Student: What is the target here, and what are the two starting sequences?

Tutor: The target is a Nudix hydrolase domain-containing protein from the Parcubacteria group; enzymes of this family typically cleave nucleoside diphosphate compounds. The binder is a nanobody, and both chains are numbered sequentially as shown, not by an antibody scheme.

Target sequence: MKSYTLGFVFNTDLSKVLLMEKQHPDWQRGKYNGIGGKIEEGEESRACIVREIEEESGLSTEEADWIYIGVLKAEEYVVDVYALVYMGARTDAVTTTDERVEWFSTVSLPDKVIPNLRWMVPFALDKITNKEVRHFMAEYP

Starting binder sequence: QVQLVESGGGLVQPGRSLRLSCAASGYFSSIRLMAWYRQAPGKQRELVASILDTGKSGYADSVKGRFTISRDNGKNTVYLQMNSLKPEDTAVYYCNVIGNEYWGQGTQVTVSS

A model of the two together, with the target as the first chain:
């Protein structure tokens, strides 16, 4: 069982979301996804998203800043999904790897997003704006 | 649905202070993110400051160090403390829940000698 995190970072008025143009793995190449990665041995899920966001975008965040929004479950993997409202400047986010990071309109996502972003991003916005929204669970083969 | 009423505006001299209030009703306790905006004559409405239910806040560059947004969840109220006011701060000030389409009448702030 492989465990991952996935994070969606929004700006202060929720008009923009930070996405990454993927180069790895091959099936994601050239498509946009949130920022995340594999949870390391002995690492807590929230510590993982804090580490991954900093490594891949340069943003410093705290575990308490991340809102858990749901989970993607499959037979061989689990992805914990988080959202964050970044209260600093959007220019604080920078490309640090071969996978470019970029801010996109939350109401006009790029054509080449991983398809489940088209429901996860709106769900994240719903949960950010309303504390009564619970988390989702989505199952994959 | 939330109803918002802004107050506390006025005419003040440069260098003085004002405190704006935004009284909210309805589902305030469910709201994570609130903001103050302003609109000067002939200009588009712009974000001034925003605040999360945790108290973490963000500011437009033009007001950093001079304005402070705060929030009292027990009173369903958001505040904007405006210090060291300048003529360019002259505008109608609005509060809103991020993502809400409806705007109140706002409160006029005029900074002039």
């Amino acid at each position: 069982m492989k465990s991952y995190t996935l994070g969606f970072v929004f700006n202060t008025d929720l008009s923009k979301v930070l996405l990454m143009e993927k180069q790895h793995p091959d099936w994601q190449r050239g498509k946009y996804n949130g920022i995340g990665g594999k949870i390391e041995e002995g690492e807590e899920s929230r510590a993982c998203i804090v580490r991954e966001i900093e490594e891949e975008s340069g943003l410093s965040t705290e575990e308490a800043d991340w809102i858990y929004i749901g989970v993607l479950k499959a037979e061989e993997y689990v992805v914990d999904v988080y959202a964050l409202v970044y209260m600093g400047a959007r220019t604080d986010a920078v490309t640090t790897t071969d996978e470019r990071v970029e801010w996109f309109s939350t109401v006009s996502l790029p054509d080449k997003v991983i398809p489940n972003l088209r429901w996860m991003v709106p769900f994240a916005l719903d949960k950010i704006t309303n504390k009564e929204v619970r988390h989702f669970m989505a199952e994959y083969p | 649905q939330v109803q918002l009423v802004e107050s506390g505006g006025g005419l003040v001299q440069p260098g003085r202070s004002l405190r704006l209030s935004c009284a909210a009703s309805g589902y305030f306790s469910s709201i994570r993110l609130m903001a103050w905006y302003r609109q000067a004559p002939g200009k588009q409405r712009e974000l001034v400051a925003s605040i999360l239910d945790t108290g973490k806040s963000g500011y437009a560059d033009s007001v950093k160090g001079r304005f402070t947004i705060s929030r009292d969840n027990g009173k369903n109220t958001v505040y904007l403390q405006m210090n060291s006011l300048k003529p360019e701060d002259t505008a109608v000030y609005y509060c809103n829940v991020i993502g809400n389409e409806y705007w109140g009448q706002g409160t006029q702030v005029t900074v002039s000698s």

All structures here are computed models, and whether each change strengthens, weakens or keeps binding is likewise a computational judgement, not a measurement.

Student: Which part of the target does the binder face?

Tutor: A mixed surface. The target offers a loop at T12, D13 and L14, greasy I67 and V85 with M87 nearby, acidic D65, and a stretch from D126 to E132 that includes basic K127 and K131. In the starting model, binder CDR1 covers that last stretch: S30 bonds to K131 and E132, R32 reaches the backbone of K127, and L33 touches L14. In CDR2, L52 meets V85 and M87, D53 pairs with K131, and K56 pairs with D65. In CDR3, I98 rests on D13 and L14.

Student: The first candidate is S29D/S50D, one replacement in CDR1 and one in CDR2. In which direction does it shift affinity for the target?

Tutor: Downward; affinity is predicted to drop sharply, so the starting design stays the reference. S29 only grazes target K131, and S50 only grazes T12 and M87. With both aspartates the model finds no reliable placement. A likely factor is the charge D50 would bring beside uncharged T12 and M87, but the pair can't be separated.

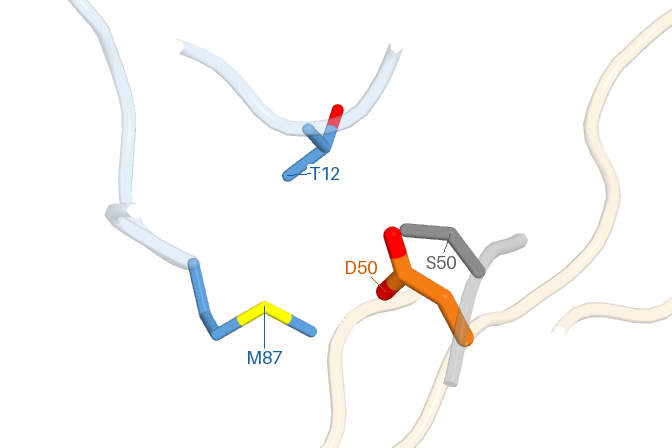
Close-up of S50D, with the old side chain in gray, the new one in orange and target residues T12 and M87 in blue. Only one of the repeated predictions is pictured each time, with dashes for its possible hydrogen bonds; the text counts only contacts that most of the models share.

Student: Does S30Y, in CDR1, improve the affinity of the binder?

Tutor: No, affinity is predicted to hold about steady, and the reference is kept. S30 has a backbone-to-backbone bond with target K131, plus a hydrogen bond and contact with E132. Y30 keeps the backbone bond and the contact but loses the hydrogen bond to E132. The larger aromatic surface may roughly offset that loss.

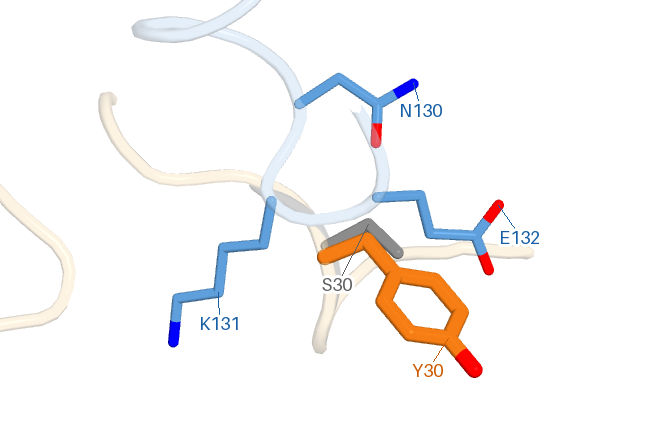
Close-up of S30Y beside target residues N130, K131 and E132.

Student: Is binding preserved, improved or reduced following S50Q, in CDR2?

Tutor: Reduced, according to the prediction, and the reference stands. Q50 presses more firmly on target T12 and M87 than S50 does. Yet binder L52 loses V85, and K56 loses its contact with M87. The longer side chain probably crowds its neighbours, so the local gain costs more than it brings.

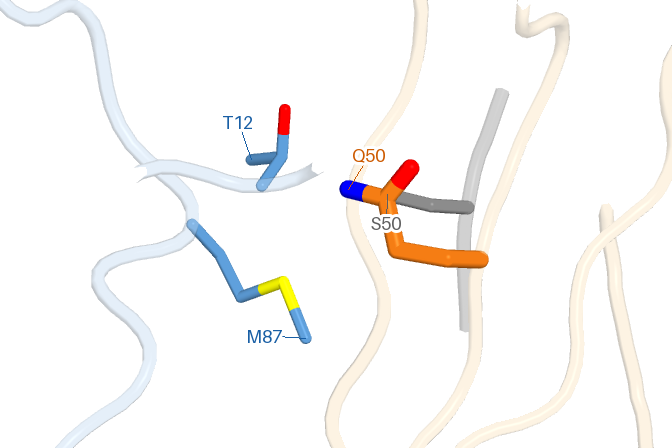
Close-up of S50Q beside target residues T12 and M87.

Student: What is the effect of L33I/D53H, in CDR1 and CDR2?

Tutor: Negative, and strongly so by prediction; the reference doesn't change. L33 rests on target L14, while D53 makes a salt bridge with K131. The double variant has no dependable modelled pose. Replacing D53 removes a negative charge that suits K131, which may contribute, though the share of L33I is unknown.

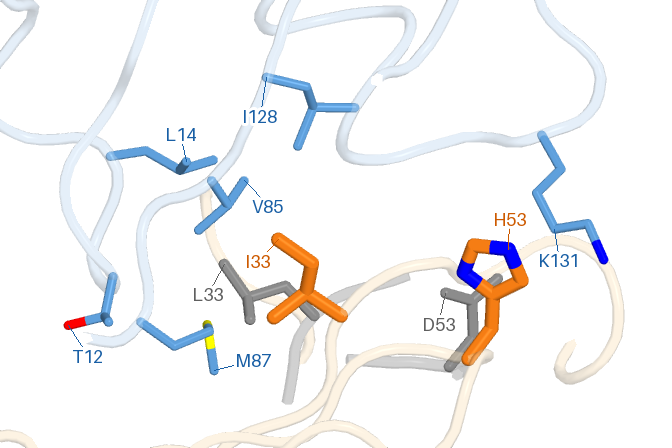
Close-up of L33I/D53H with target residues T12, L14, V85, M87, I128 and K131.

Student: Could R32M/L52S, again one replacement in each of those loops, give the binder a tighter hold?

Tutor: No, a much looser hold is predicted, and the reference remains. R32 touches target I67, I128 and K131 and hydrogen-bonds to the backbone of K127, despite the like charge of K127 itself. L52 covers V85 and M87. The variant gives no trustworthy pose. M32 can't replace the arginine's hydrogen bond, and S52 offers little greasy surface, so either could be to blame.

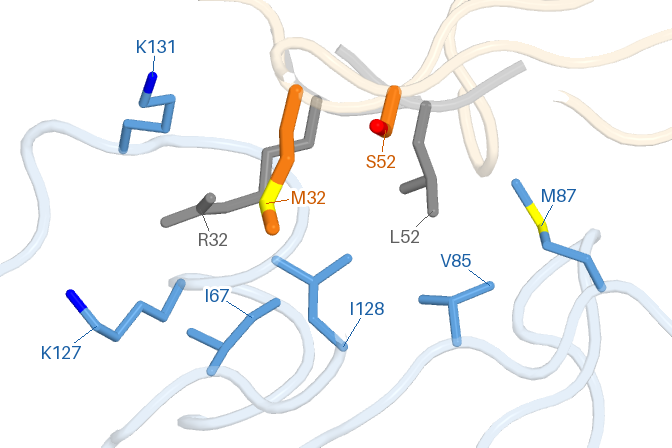
Close-up of R32M/L52S with target residues I67, V85, M87, K127, I128 and K131.

Student: R32Y changes that arginine alone. In which direction does affinity move?

Tutor: Downward; affinity is predicted to drop, and the reference holds its place. Y32 still touches target I67 and I128 and adds V85, but the bond to the K127 backbone and the contact with K131 go. Around it, S30 loses its backbone bond to K131, L52 loses V85, and L33 trades L14 for M87. Removing the like charge near K127 evidently doesn't make up for the lost arginine contacts.

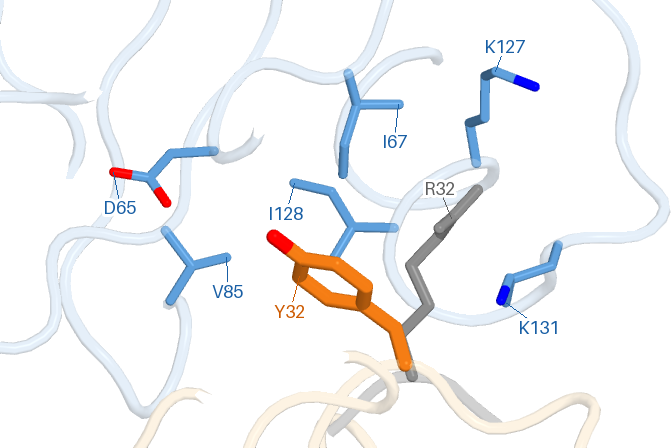
Close-up of R32Y with target residues D65, I67, V85, K127, I128 and K131.

Student: Does I98V, in CDR3, improve affinity?

Tutor: Yes, affinity is predicted to improve, and this variant becomes the new reference. V98 touches target D13 and L14, just as I98 does. Valine is slightly smaller and equally greasy, but the listed contacts don't explain the gain.

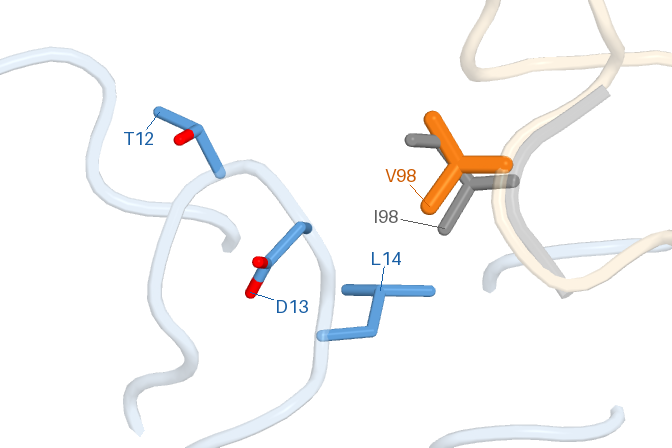
Close-up of I98V beside target residues T12, D13 and L14.

Student: With V98 in place, is binding preserved, improved or reduced following S30W/L33Y, both in CDR1?

Tutor: Reduced, by prediction, so the V98 design remains the reference. W30 keeps the backbone bond to target K131 and touches E132. Y33 hydrogen-bonds to the backbone of T12 and meets L14 and T129. R32 gains a backbone bond to T129, and framework L47 reaches T12 and D13, while V98 loses D13. That is more contact overall, so the contacts don't account for the drop.

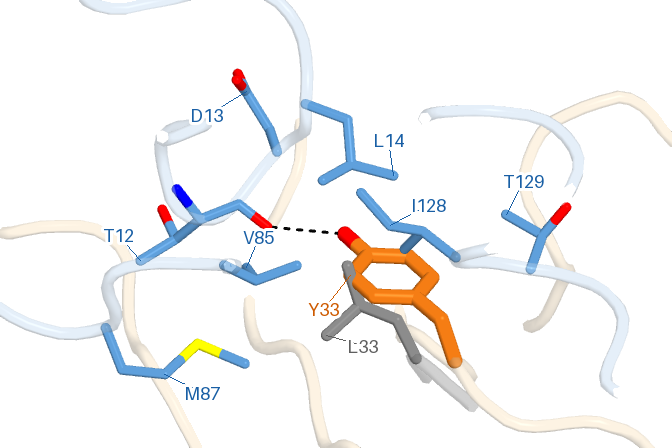
Close-up of L33Y, from S30W/L33Y, with target residues T12, D13, L14, V85, M87, I128 and T129.

Student: What is the effect of L33Y/K56S, which pairs the same tyrosine with a change in CDR2?

Tutor: Negative, the prediction says; the reference is unchanged. Y33 again bonds to the T12 backbone and touches target T12, L14 and V85. K56, however, has a salt bridge with D65 and contact with M87, and S56 merely brushes both. V98 also loses D13. Losing the positive charge opposite D65 is a plausible reason.

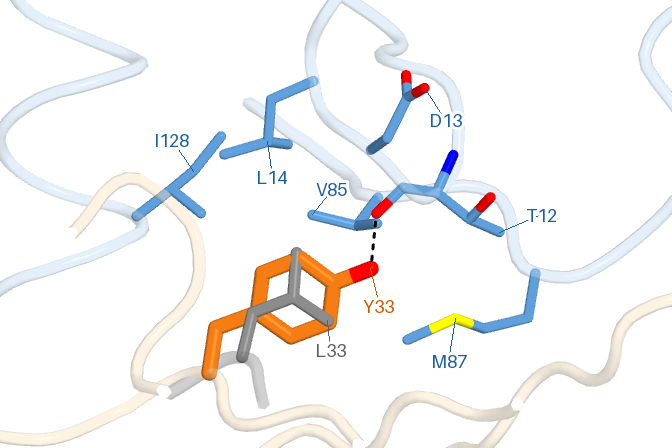
Close-up of L33Y, from L33Y/K56S, with target residues T12, D13, L14, V85, M87 and I128.

Student: Could L33Y/K56R give the binder a tighter hold?

Tutor: Yes, a tighter hold is predicted, and this pair joins V98 in the new reference. Y33 bonds to the T12 backbone and spreads over target T12, L14, V85, M87 and I128. R56 keeps the salt bridge to D65 and adds a hydrogen bond to the V85 backbone. S29 and R32 gain backbone bonds to K131 and T129, while L52 loses V85. Compared with S56 beside the same Y33, R56 is clearly favored, probably for its positive charge. What Y33 does alone is untested.

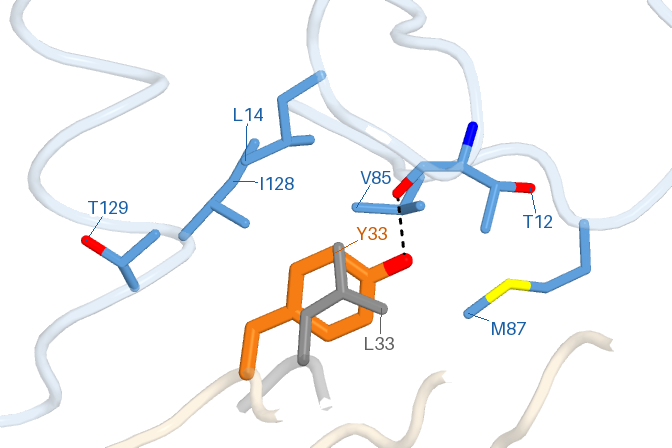
Close-up of L33Y, from L33Y/K56R, with target residues T12, L14, V85, M87, I128 and T129.

Student: In which direction does S30D/R32Y, in CDR1, shift affinity?

Tutor: Downward; a steep drop is predicted, and the reference stays put. R32 now bonds to the K127 backbone, shares a backbone bond with T129, and touches target I128, T129 and K131. S30 sits by K131 and E132. The model can't place the variant with confidence. The loss of the arginine fits the earlier R32Y result, and D30 would also put a negative charge near E132.

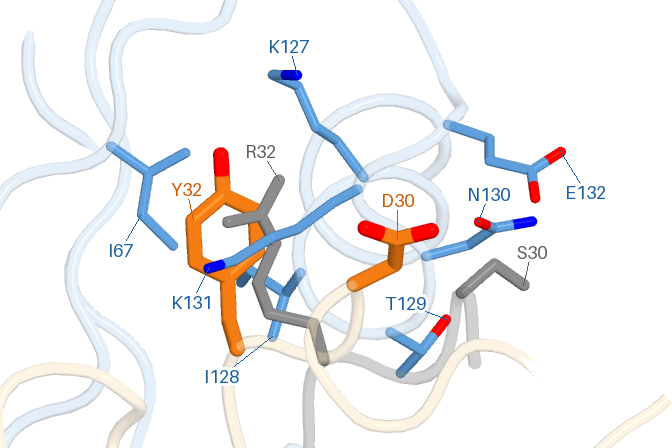
Close-up of S30D/R32Y with target residues I67, K127, I128, T129, N130, K131 and E132.

Student: Does Y33R/S57T, in CDR1 and CDR2, improve affinity?

Tutor: No, affinity is predicted to fall heavily, and the reference carries on. Y33 lies across several greasy target residues, whereas S57 just skims M87. No firm pose emerges for the variant. A charged arginine probably suits the L14, V85 and M87 surface less well than tyrosine, but S57T isn't tested separately.

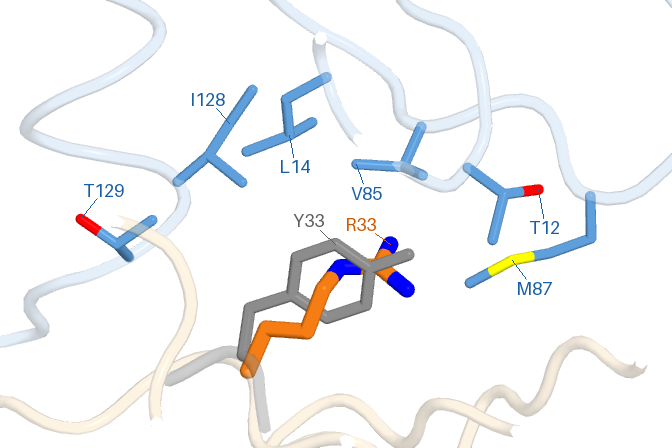
Close-up of Y33R, laid onto the earlier design's pose, with target residues T12, L14, V85, M87, I128 and T129.

Student: Is binding preserved, improved or reduced following S30W/N100Y, in CDR1 and CDR3?

Tutor: Improved, and by a large margin in the prediction; this becomes the reference. W30 keeps its backbone bond to target K131 and covers N130 and E132. N100 has no steady contact, while Y100 rests on T129. Binder Y27 also gains a hydrogen bond and contact with E132, though Y33 loses I128. Added aromatic surface is a reasonable explanation, but the two replacements share the credit.

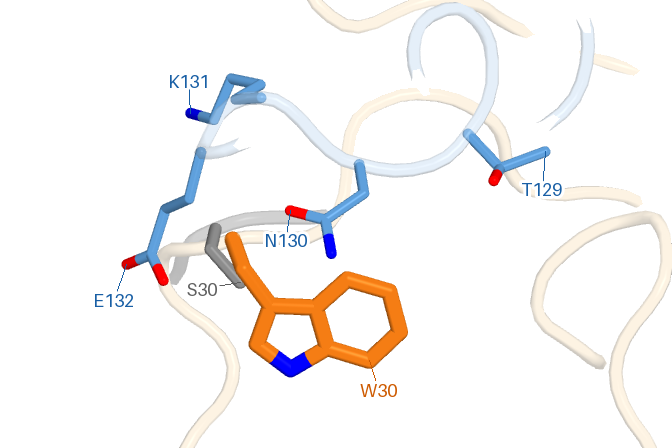
Close-up of S30W with target residues T129, N130, K131 and E132.

Student: What is the effect of S57R, in CDR2?

Tutor: Negative, as predicted, and the reference is retained. R57 skims target M87 no better than S57 does. Meanwhile R56 loses its contact with D65 and its bond to the V85 backbone, and Y100 loses T129. A second positive charge next to R56 may disturb it.

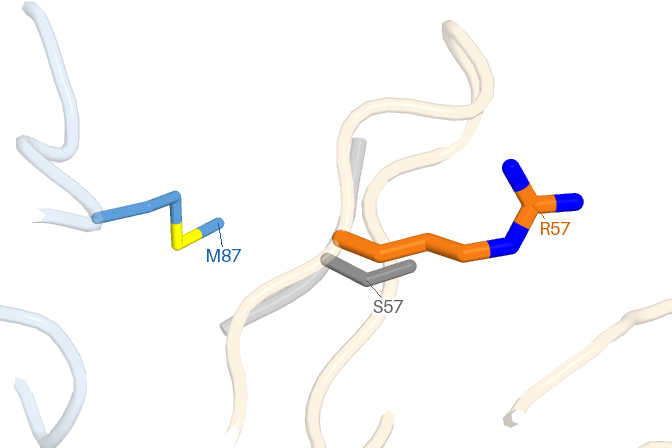
Close-up of S57R beside target residue M87.

Student: Could I31L/R32Y, both in CDR1, give a tighter hold?

Tutor: No, a far looser hold is predicted, and the reference survives. R32 now bonds to the backbones of target K127, I128 and T129; Y32 touches only N130. I31 skims T129 and K131, and L31 just K131. W30 loses its backbone bond too. L52 regains V85 and D53 its salt bridge with K131, but these don't compensate. Tyrosine's lack of positive charge and shorter reach are likely factors.

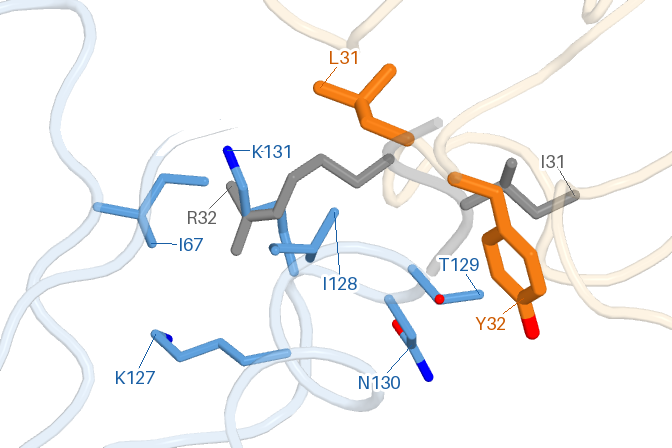
Close-up of I31L/R32Y with target residues I67, K127, I128, T129, N130 and K131.

Student: In which direction does Y27F/R32I, also in CDR1, shift affinity?

Tutor: Downward; affinity is predicted to drop greatly, with no change of reference. Y27 hydrogen-bonds to target E132, and R32 holds the K127 to K131 stretch. The variant has no settled pose. Phenylalanine lacks tyrosine's hydroxyl and isoleucine can't form arginine's side-chain hydrogen bonds, so both may matter.

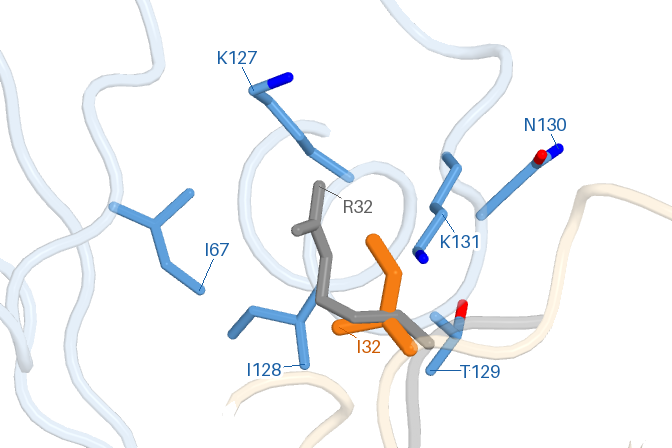
Close-up of R32I with target residues I67, K127, I128, T129, N130 and K131.

Student: Does Y33H, in CDR1, improve affinity?

Tutor: No, affinity is predicted to drop severely, and the reference is still the S30W/N100Y design. H33 touches target L14, V85 and T129 but loses the T12 bond and the contacts with T12 and M87. R56 loses its bond to the V85 backbone. New contacts appear elsewhere, including a D53 salt bridge with K131, without rescuing the prediction. The smaller, more polar ring probably covers this greasy patch less well.

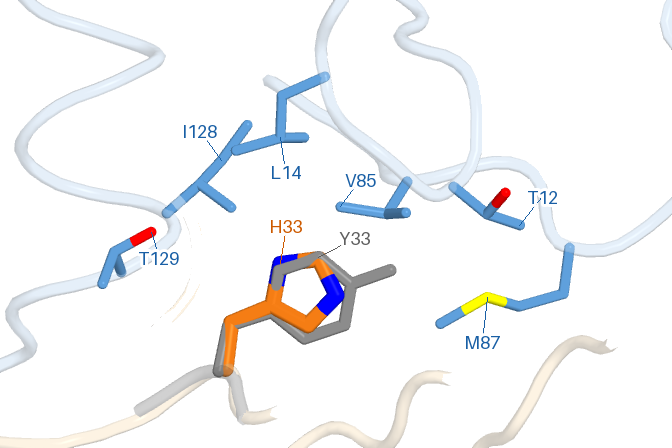
Close-up of Y33H with target residues T12, L14, V85, M87, I128 and T129.

Student: Which design ends up best, and how does it differ from the start?

Tutor: The best is the S30W/N100Y design, which also carries L33Y, K56R and I98V. It is predicted to bind far better than the start, with a confidently modelled interface.

Final binder sequence: QVQLVESGGGLVQPGRSLRLSCAASGYFSWIRYMAWYRQAPGKQRELVASILDTGRSGYADSVKGRFTISRDNGKNTVYLQMNSLKPEDTAVYYCNVVGYEYWGQGTQVTVSS

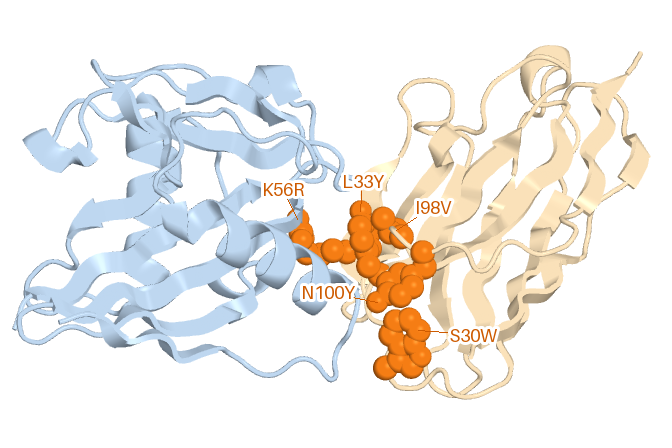
The whole final complex, with the target in pale blue, the binder in pale orange, and the side chains that differ from the start as orange spheres.

Student: What does this target want from a binder, then?

Tutor: The predictions favor an arginine at position 32, bonding to the backbone of target K127 and I128. Every replacement there lowers the prediction, including R32Y alone. At 33 they favor a broad aromatic that can also hydrogen-bond: tyrosine over T12, L14, V85 and M87, with histidine much worse. At 56 they favor a positive charge facing D65, and arginine beats serine when Y33 is present.

Around K131 and E132, tryptophan at 30 and tyrosine at 100 do well together, but their shares are unknown, and W30 appears in a losing pair earlier. Y27 is worth keeping for E132, though Y27F is tested only alongside R32I. At 98, a small greasy valine is preferred over isoleucine, for reasons the contacts don't show.

As for what to avoid, the predictions speak against a longer side chain at 50 and a second arginine at 57. They also give no support to acidic residues at 29, 30 or 50, though those appear only in pairs. Nor does the number of contacts settle the matter: several variants gain some and still fall.